Substitutions in a minibinder against a Paenibacillus HEAT repeat protein

The target is a HEAT repeat domain-containing protein from Paenibacillus, possibly a single domain of it.

Target sequence: MENGKYEEIQKYDKDFAIQELKLGDDKRIINALLGLALNEQDWMWVQDICIQFSNHSNYNVRGIAILCFGHLARIHGQLETEKVLPIVKKALNDTNDFVRGQANSALDDIQFFSK

Starting minibinder: SKKKPEEMSREELEEIEKELIESGDKEKIVEFLKELAKSLGANEDNIKKVEKKGDRALIRLLAFLTLVFIWRQ

Modelled complex:
């Protein structure tokens, strides 16, 4: 629920985020991806979700999924780079400027912070 | 801070982010990161992790949290 009227950020809820990935529109999917990346300690699970959304038809969704790879690398110090790097490198040539920008940033973060 | 991150517009958040990065003031960046994390209900331990990793990690975390606020609005 987008609700600025209550004047507080809704607390993160894992089950709600999972539901939003399945049933939500593109904005709700983006909020779920960001919530998962921000709050979940199981980086491999979040990574695999972001892989799933990294080829989404909406460039904001796939760009945000790619952004999240950089965050996971930065926070957890690791990713399955053999899975993630091909996706990020392909995104460097995405048709959309936002996705290309996120790919550049994520590639730098992964190379700098991942083992 | 007198104004909480959730009370800020997108333009205000982007301006503060720019000012913090240009200042190079790590202590102010960390203070703002803590305000963002509190407003998001997020774990502040991530801030401590990135402090150990240097300025690049702090700046990248700042960009990430600012974006989270923008998309949640």
């Amino acid at each position: 629920m987008e609700n600025g009227k209550y004047e507080e950020i809704q607390k993160y809820d894992k089950d709600f985020a999972i539901q939003e990935l399945k049933l939500g529109d593109d904005k709700r999917i983006i909020n779920a991806l960001l919530g998962l990346a921000l709050n979940e300690q199981d980086w491999m699970w979040v990574q695999d979700i972001c892989i799933q959304f990294s080829n989404h038809s909406n460039y904001n969704v796939r760009g945000i999924a790619i952004l999240c790879f950089g965050h996971l690398a930065r926070i957890h110090g690791q990713l399955e780079t053999e899975k993630v790097l091909p996706i990020v490198k392909k995104a460097l040539n995405d048709t959309n400027d936002f996705v290309r920008g996120q790919a550049n940033s994520a590639l730098d973060d992964i190379q700098f912070f991942s083992k | 801070s007198k104004k909480k991150p959730e009370e800020m517009s997108r333009e205000e958040l982007e301006e503060i982010e720019k000012e913090l990065i240009e200042s190079g003031d790590k202590e102010k960046i960390v203070e703002f990161l803590k305000e963002l994390a509190k407003s998001l209900g997020a774990n502040e331990d991530n801030i401590k992790k990135v402090e150990k990793k240097g300025d690049r990690a702090l700046i990248r975390l700042l960009a990430f949290l600012t974006l989270v606020f923008i998309w949640r609005q």

All the structures and effects described here are computed predictions, not measurements, and real binding may differ.

The first step is F64Y. In the binder's fourth helix, F64 lies against the target's L34, L38, L67 and H71. The substitution is predicted to diminish binding sharply, and the variant has no reliable placement on the target. Tyrosine adds only a hydroxyl, but these surroundings are mostly leucine, so the likely trouble is a polar group with little room and no good partner. The starting sequence remains the working design.

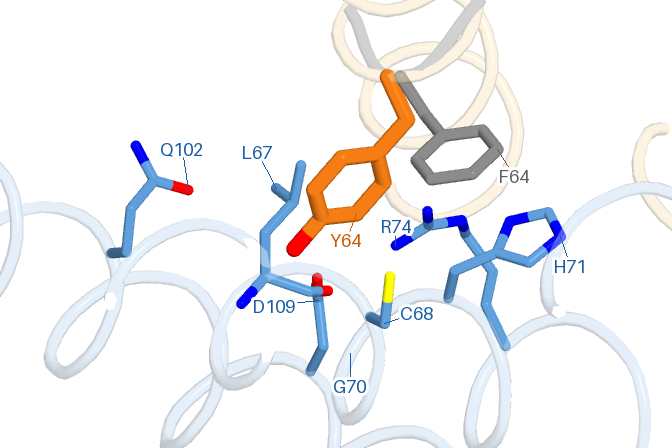
F64Y overlaid on the earlier pose near target L67, H71 and R74, with the old side chain in gray, the new one in orange and target residues in blue. Here and below, any dashes link polar atoms that lie close in one sampled model; some don't hold up in repeat predictions, and the text doesn't count them.

Next comes L40M, in the binder's second helix, where the leucine rests on the target's L38. Predicted affinity hardly moves. Methionine only grazes the target's I9, Q10 and L38, while binder A42 loses its packing against L38 and binder W71 its packing against L34. The exact fit at position 40 seems to matter little, and the leucine stays.

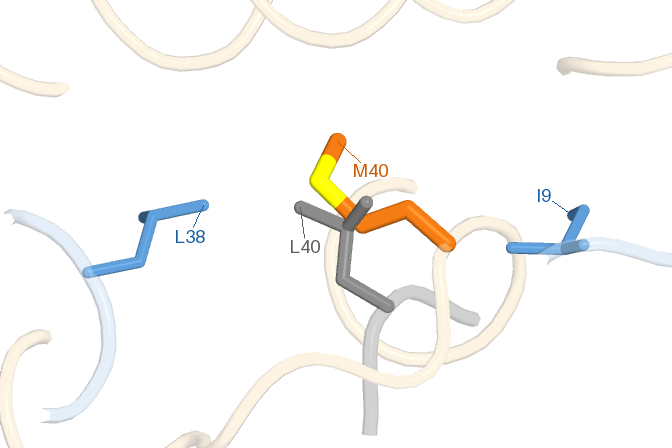
L40M beside the target's I9 and L38.

R60L replaces a fourth-helix arginine that forms a salt bridge with the target's D109, hydrogen bonds to S105 and lies along R74, despite their like charges. This is expected to hurt badly. The complex can no longer be modelled with confidence. Leucine would remove the repulsion from R74, but it can make neither polar bond, which is probably the greater loss. R60 is kept.

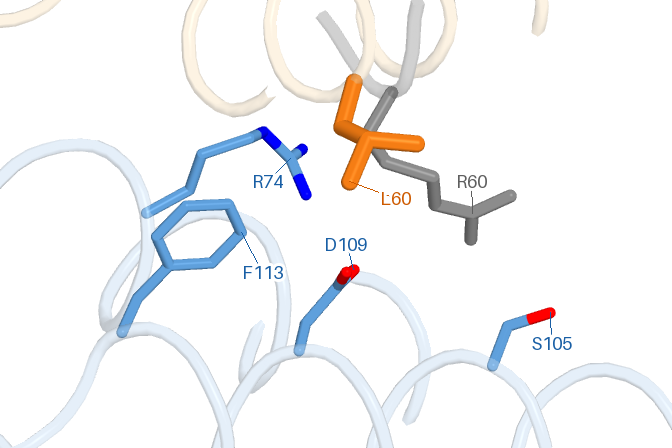
R60L superimposed on the earlier pose, with target R74, S105, D109 and F113.

The following step, S39F/V50L, enlarges two binder residues at the fringe of the interface. S39, in the second helix, brushes the target's I9, and V50, in the third, is just within reach of its R74 and I75. Predicted affinity falls steeply, and no dependable pose emerges. The extra bulk could crowd the target or disturb the binder's own helices, but the two effects cannot be separated. Neither substitution goes forward.

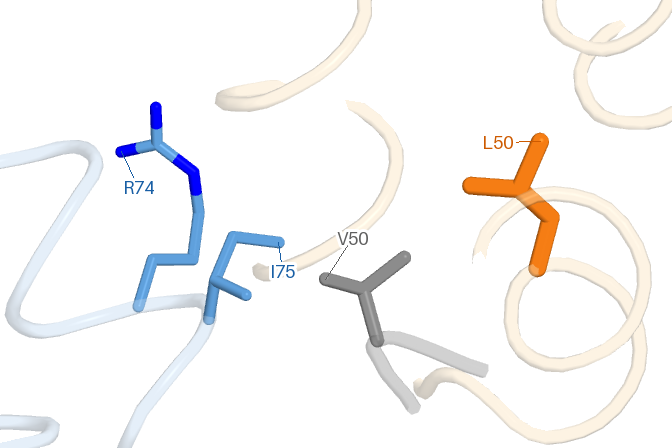
V50L laid onto the earlier pose, next to target R74 and I75.

V68A trims a fourth-helix valine that sits against the target's L34. The change is predicted to boost binding. Alanine still touches L34, and the binder's L67 now reaches target F98 while its R72 settles against N31, although A42 loses its packing with L38 and W71 with L34. Plausibly the smaller side chain lets the helix seat more comfortably, and alanine also favors a helix more than β-branched valine does. V68A enters the working design.

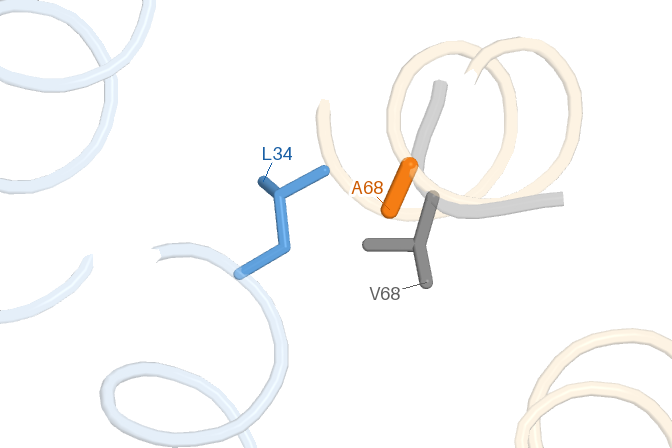
V68A facing the target's L34.

F64V returns to the binder's phenylalanine, now surrounded by target L34, L38, L67, C68 and H71. A large fall in predicted affinity follows, with no trustworthy arrangement of the two chains. Valine is hydrophobic but probably far too short to fill the space the ring occupies. Taken with the tyrosine result, this suggests a site that needs both bulk and a nonpolar tip, and F64 stays.

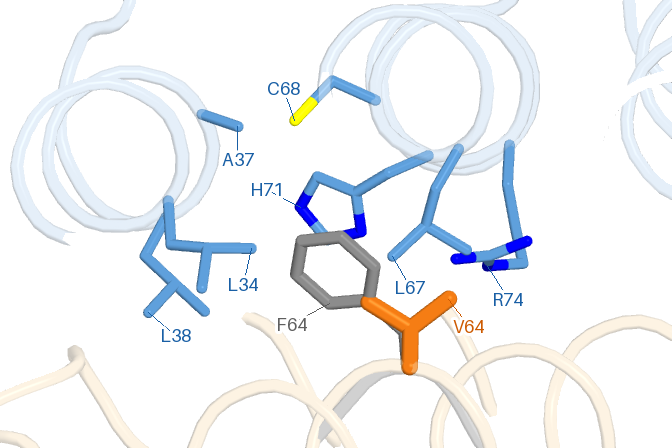
F64V overlaid on the earlier pose among target L34, L38, L67, C68 and H71.

At the end of the binder's fourth helix, R72M replaces the arginine lying against the target's N31. This one is expected to help. Methionine turns to the target's L34, while a hydrogen bond from binder N46 to the backbone of target L38 disappears. A flexible, nonpolar chain probably suits the leucine surface better than a charged one, extending the patch that binder F64 and A68 already cover. The working design now carries V68A/R72M.

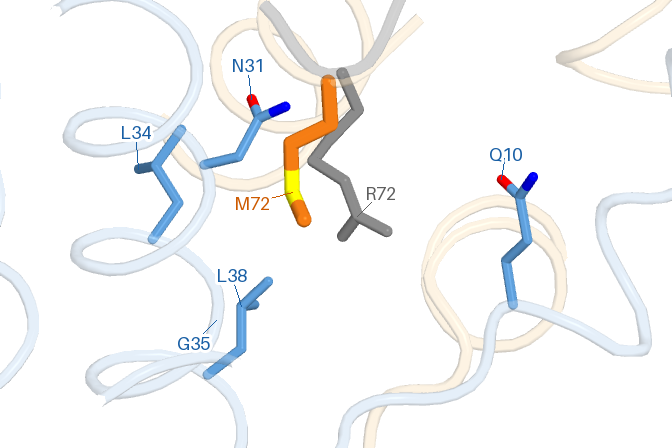
R72M with the target's Q10, N31, L34 and L38.

K28E reverses a charge in the binder's second helix, at a residue with no lasting contact with the target. Binding is predicted to be essentially unchanged. The glutamate finds no partner either, as one would expect this far from the interface, and the substitution is not kept.

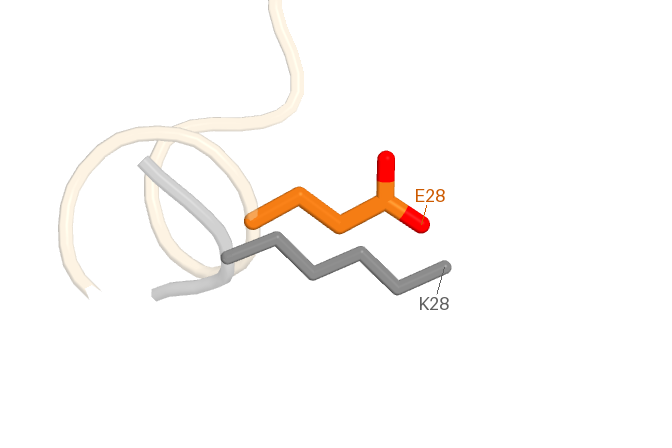
K28E, with no target residue near enough to be drawn.

With R60M, the substitution again falls on the binder arginine that lies against target R74 and holds a salt bridge to D109. It is predicted to diminish binding greatly, leaving the binder's position uncertain. Methionine preserves much of arginine's length and flexibility, yet fares as poorly as leucine. The charged, hydrogen-bonding end therefore looks like the part that matters, and the arginine is retained.

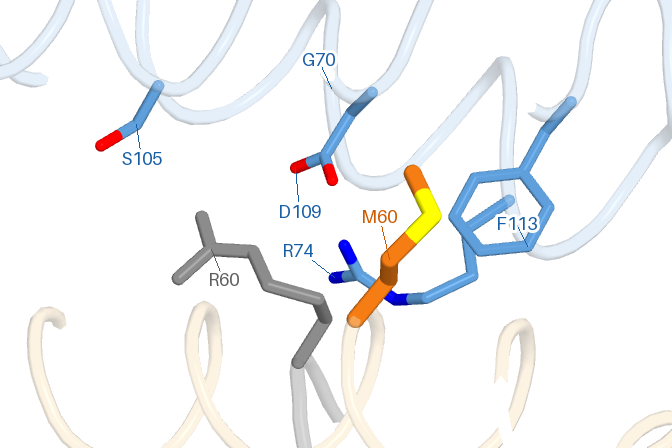
R60M placed on the earlier pose, near target R74, S105, D109 and F113.

M72H puts a histidine where the binder's methionine contacts the target's L34. Predicted affinity falls a long way. Residue 72 now makes a hydrogen bond to target N31 through its backbone, and binder N46 regains its bond to the backbone of L38, but the packing against L34 is gone. Those polar bonds apparently do not make up for the hydrophobic contact, so methionine remains.

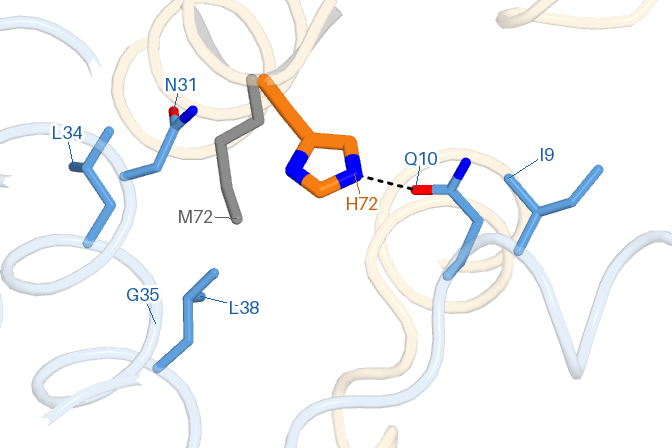
M72H in the neighborhood of target N31, L34, G35 and L38.

M72Q tests another replacement for the same methionine on target L34. The substitution is expected to hurt considerably. Glutamine makes only a glancing contact with the target's N31. Because it is close to methionine in size and flexibility, its polar amide is the likely problem. Of the residues tried at binder position 72, only methionine packs against L34, and it stays in the working design.

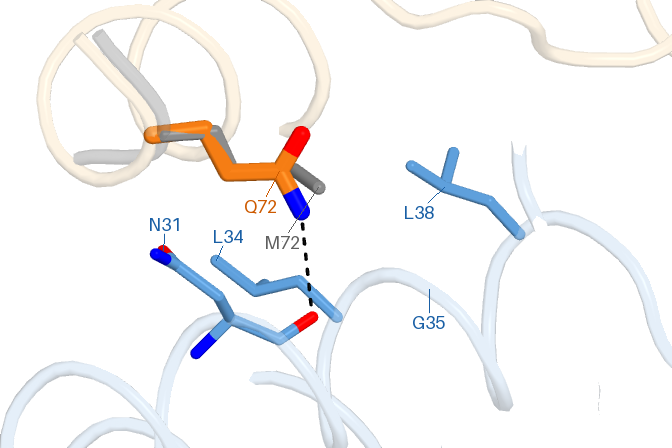
M72Q alongside target N31, L34, G35 and L38.

A42I enlarges a residue in the loop between the binder's second and third helices, where alanine skims the target's L38 and N39. There is no appreciable change in predicted affinity. Isoleucine does make firmer contact with L38, but the contacts do not explain why that brings no benefit. The alanine is left in place.

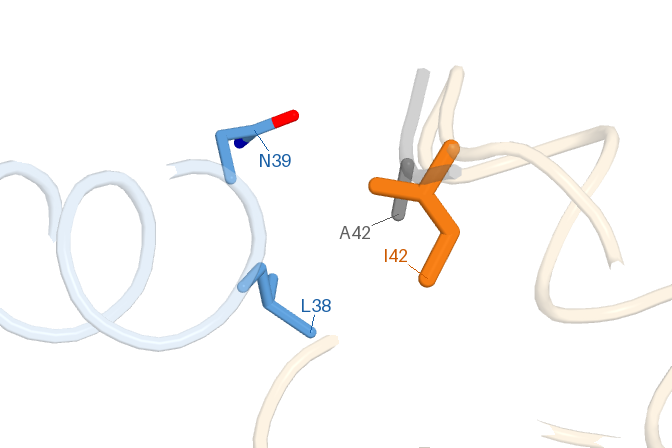
A42I next to the target's L38 and N39.

S39H/W71A changes two distant parts of the binder. S39 has no persistent target contact in the working design, whereas W71, in the fourth helix, spreads over target I30, L34, N60 and I64 and hydrogen bonds to K27 through its backbone. The pair is predicted to diminish binding severely. H39 stays clear of the target and A71 only just reaches I64, though binder N46 recovers its bond to the L38 backbone. Losing the tryptophan's broad surface is the obvious suspect. However, both variants with a larger residue at 39 fare badly, so the histidine may share the blame. Both substitutions are dropped.

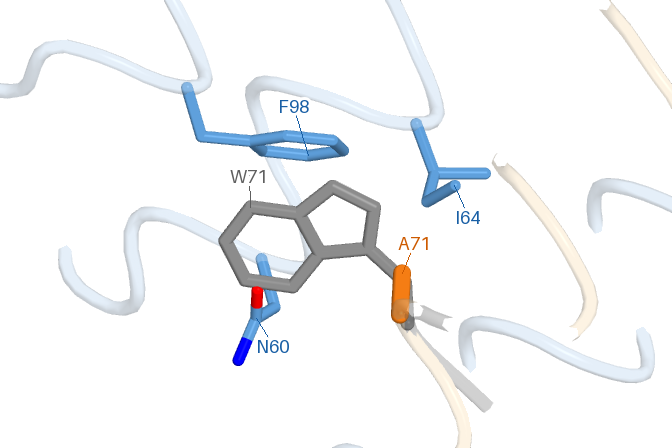
W71A with target N60, I64 and F98, the old binder laid onto the new pose.

In A57F, a ring replaces the small fourth-helix residue that touches the target's F113. Binding is expected to stay about the same. Phenylalanine contacts target R74 as well as F113, but binder K53 loses its hydrogen bond to the R74 backbone. The gain and the loss may cancel, and the working design keeps A57.

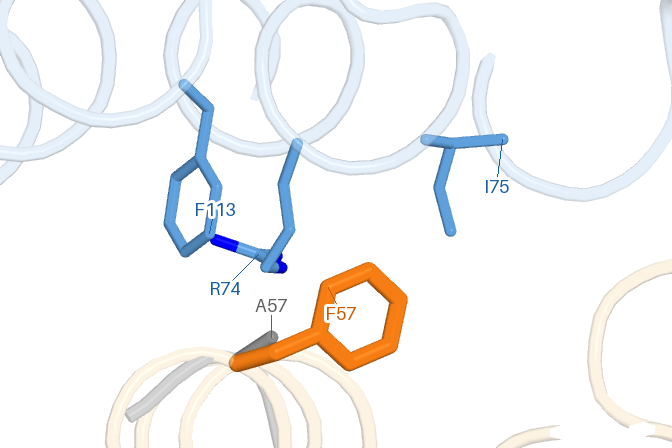
A57F beside target R74, I75 and F113.

E7D/A42S alters two binder loop residues: E7, which has no stable contact with the target, and A42, which lightly touches its L38 and N39. Predicted affinity falls. D7 remains out of contact, and S42 makes the same faint contacts as alanine, so the interface offers no clear explanation. A hydroxyl beside a leucine could be unfavorable, but neither substitution is tested alone, and neither is adopted.

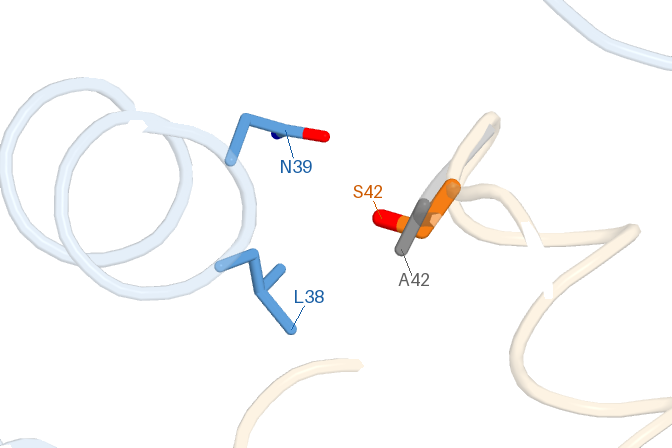
A42S near the target's L38 and N39.

L61Q/W71K makes two polar substitutions in the binder's fourth helix. L61 is only marginally in contact with target H71, R74 and I75, while W71 covers I30, L34, N60 and I64 and has its backbone bond to K27. Together they are predicted to boost binding. Q61 hydrogen bonds to target R74. K71 gives up I30, L34 and K27, but hydrogen bonds to N60 and lies along I64 and F98. Elsewhere, binder E6 meets target Y6, and binder N46 again bonds to the L38 backbone. Glutamine probably offers R74 a better partner than leucine did, and lysine, unlike alanine, is long enough to keep some packing while adding a polar tip. The credit cannot be divided between them, and both are carried forward.

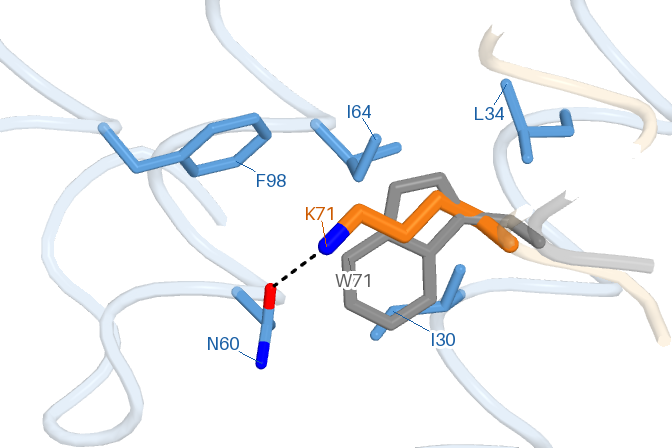
W71K among target I30, L34, N60, I64 and F98.

The best design of the run is thus V68A/R72M/L61Q/W71K. Its predicted affinity is far above that of the start, and its interface is modelled with confidence.

Final sequence: SKKKPEEMSREELEEIEKELIESGDKEKIVEFLKELAKSLGANEDNIKKVEKKGDRALIRQLAFLTLAFIKMQ

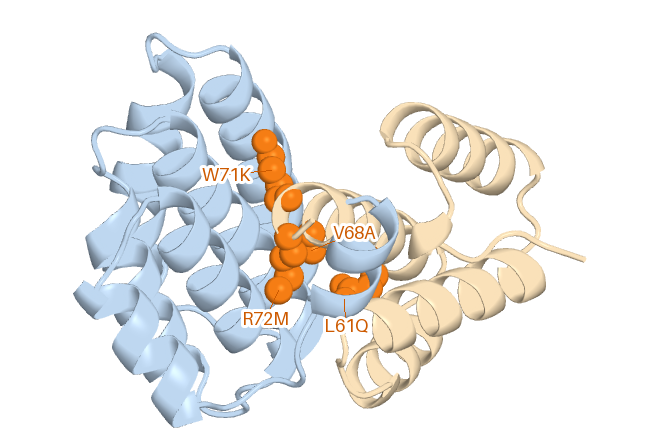
The whole final complex, with the target in pale blue, the binder in pale orange and the side chains that differ from the start as orange spheres.

For this target, the predictions favor a binder whose fourth helix carries most of the interface. They call for phenylalanine at binder position 64, against the target's L34, L38, L67 and H71, and arginine at 60, paired with its D109. Along the target's L34, they prefer a small residue at 68 and a flexible, nonpolar one at 72. At the borders of that patch they favor hydrogen-bonding side chains, glutamine at 61 for target R74 and lysine at 71 for target N60, though these are supported only as a pair.

The predictions argue against a hydroxyl or a short side chain at binder position 64, a hydrophobic replacement at 60 and polar residues at 72. With less certainty, since each comes from a double substitution, they also discourage alanine at 71, more bulk at 39 or 50, and aspartate at 7 with serine at 42. Reversing the charge at 28, using methionine at 40 or adding hydrophobic bulk at 42 or 57 is expected to make little difference.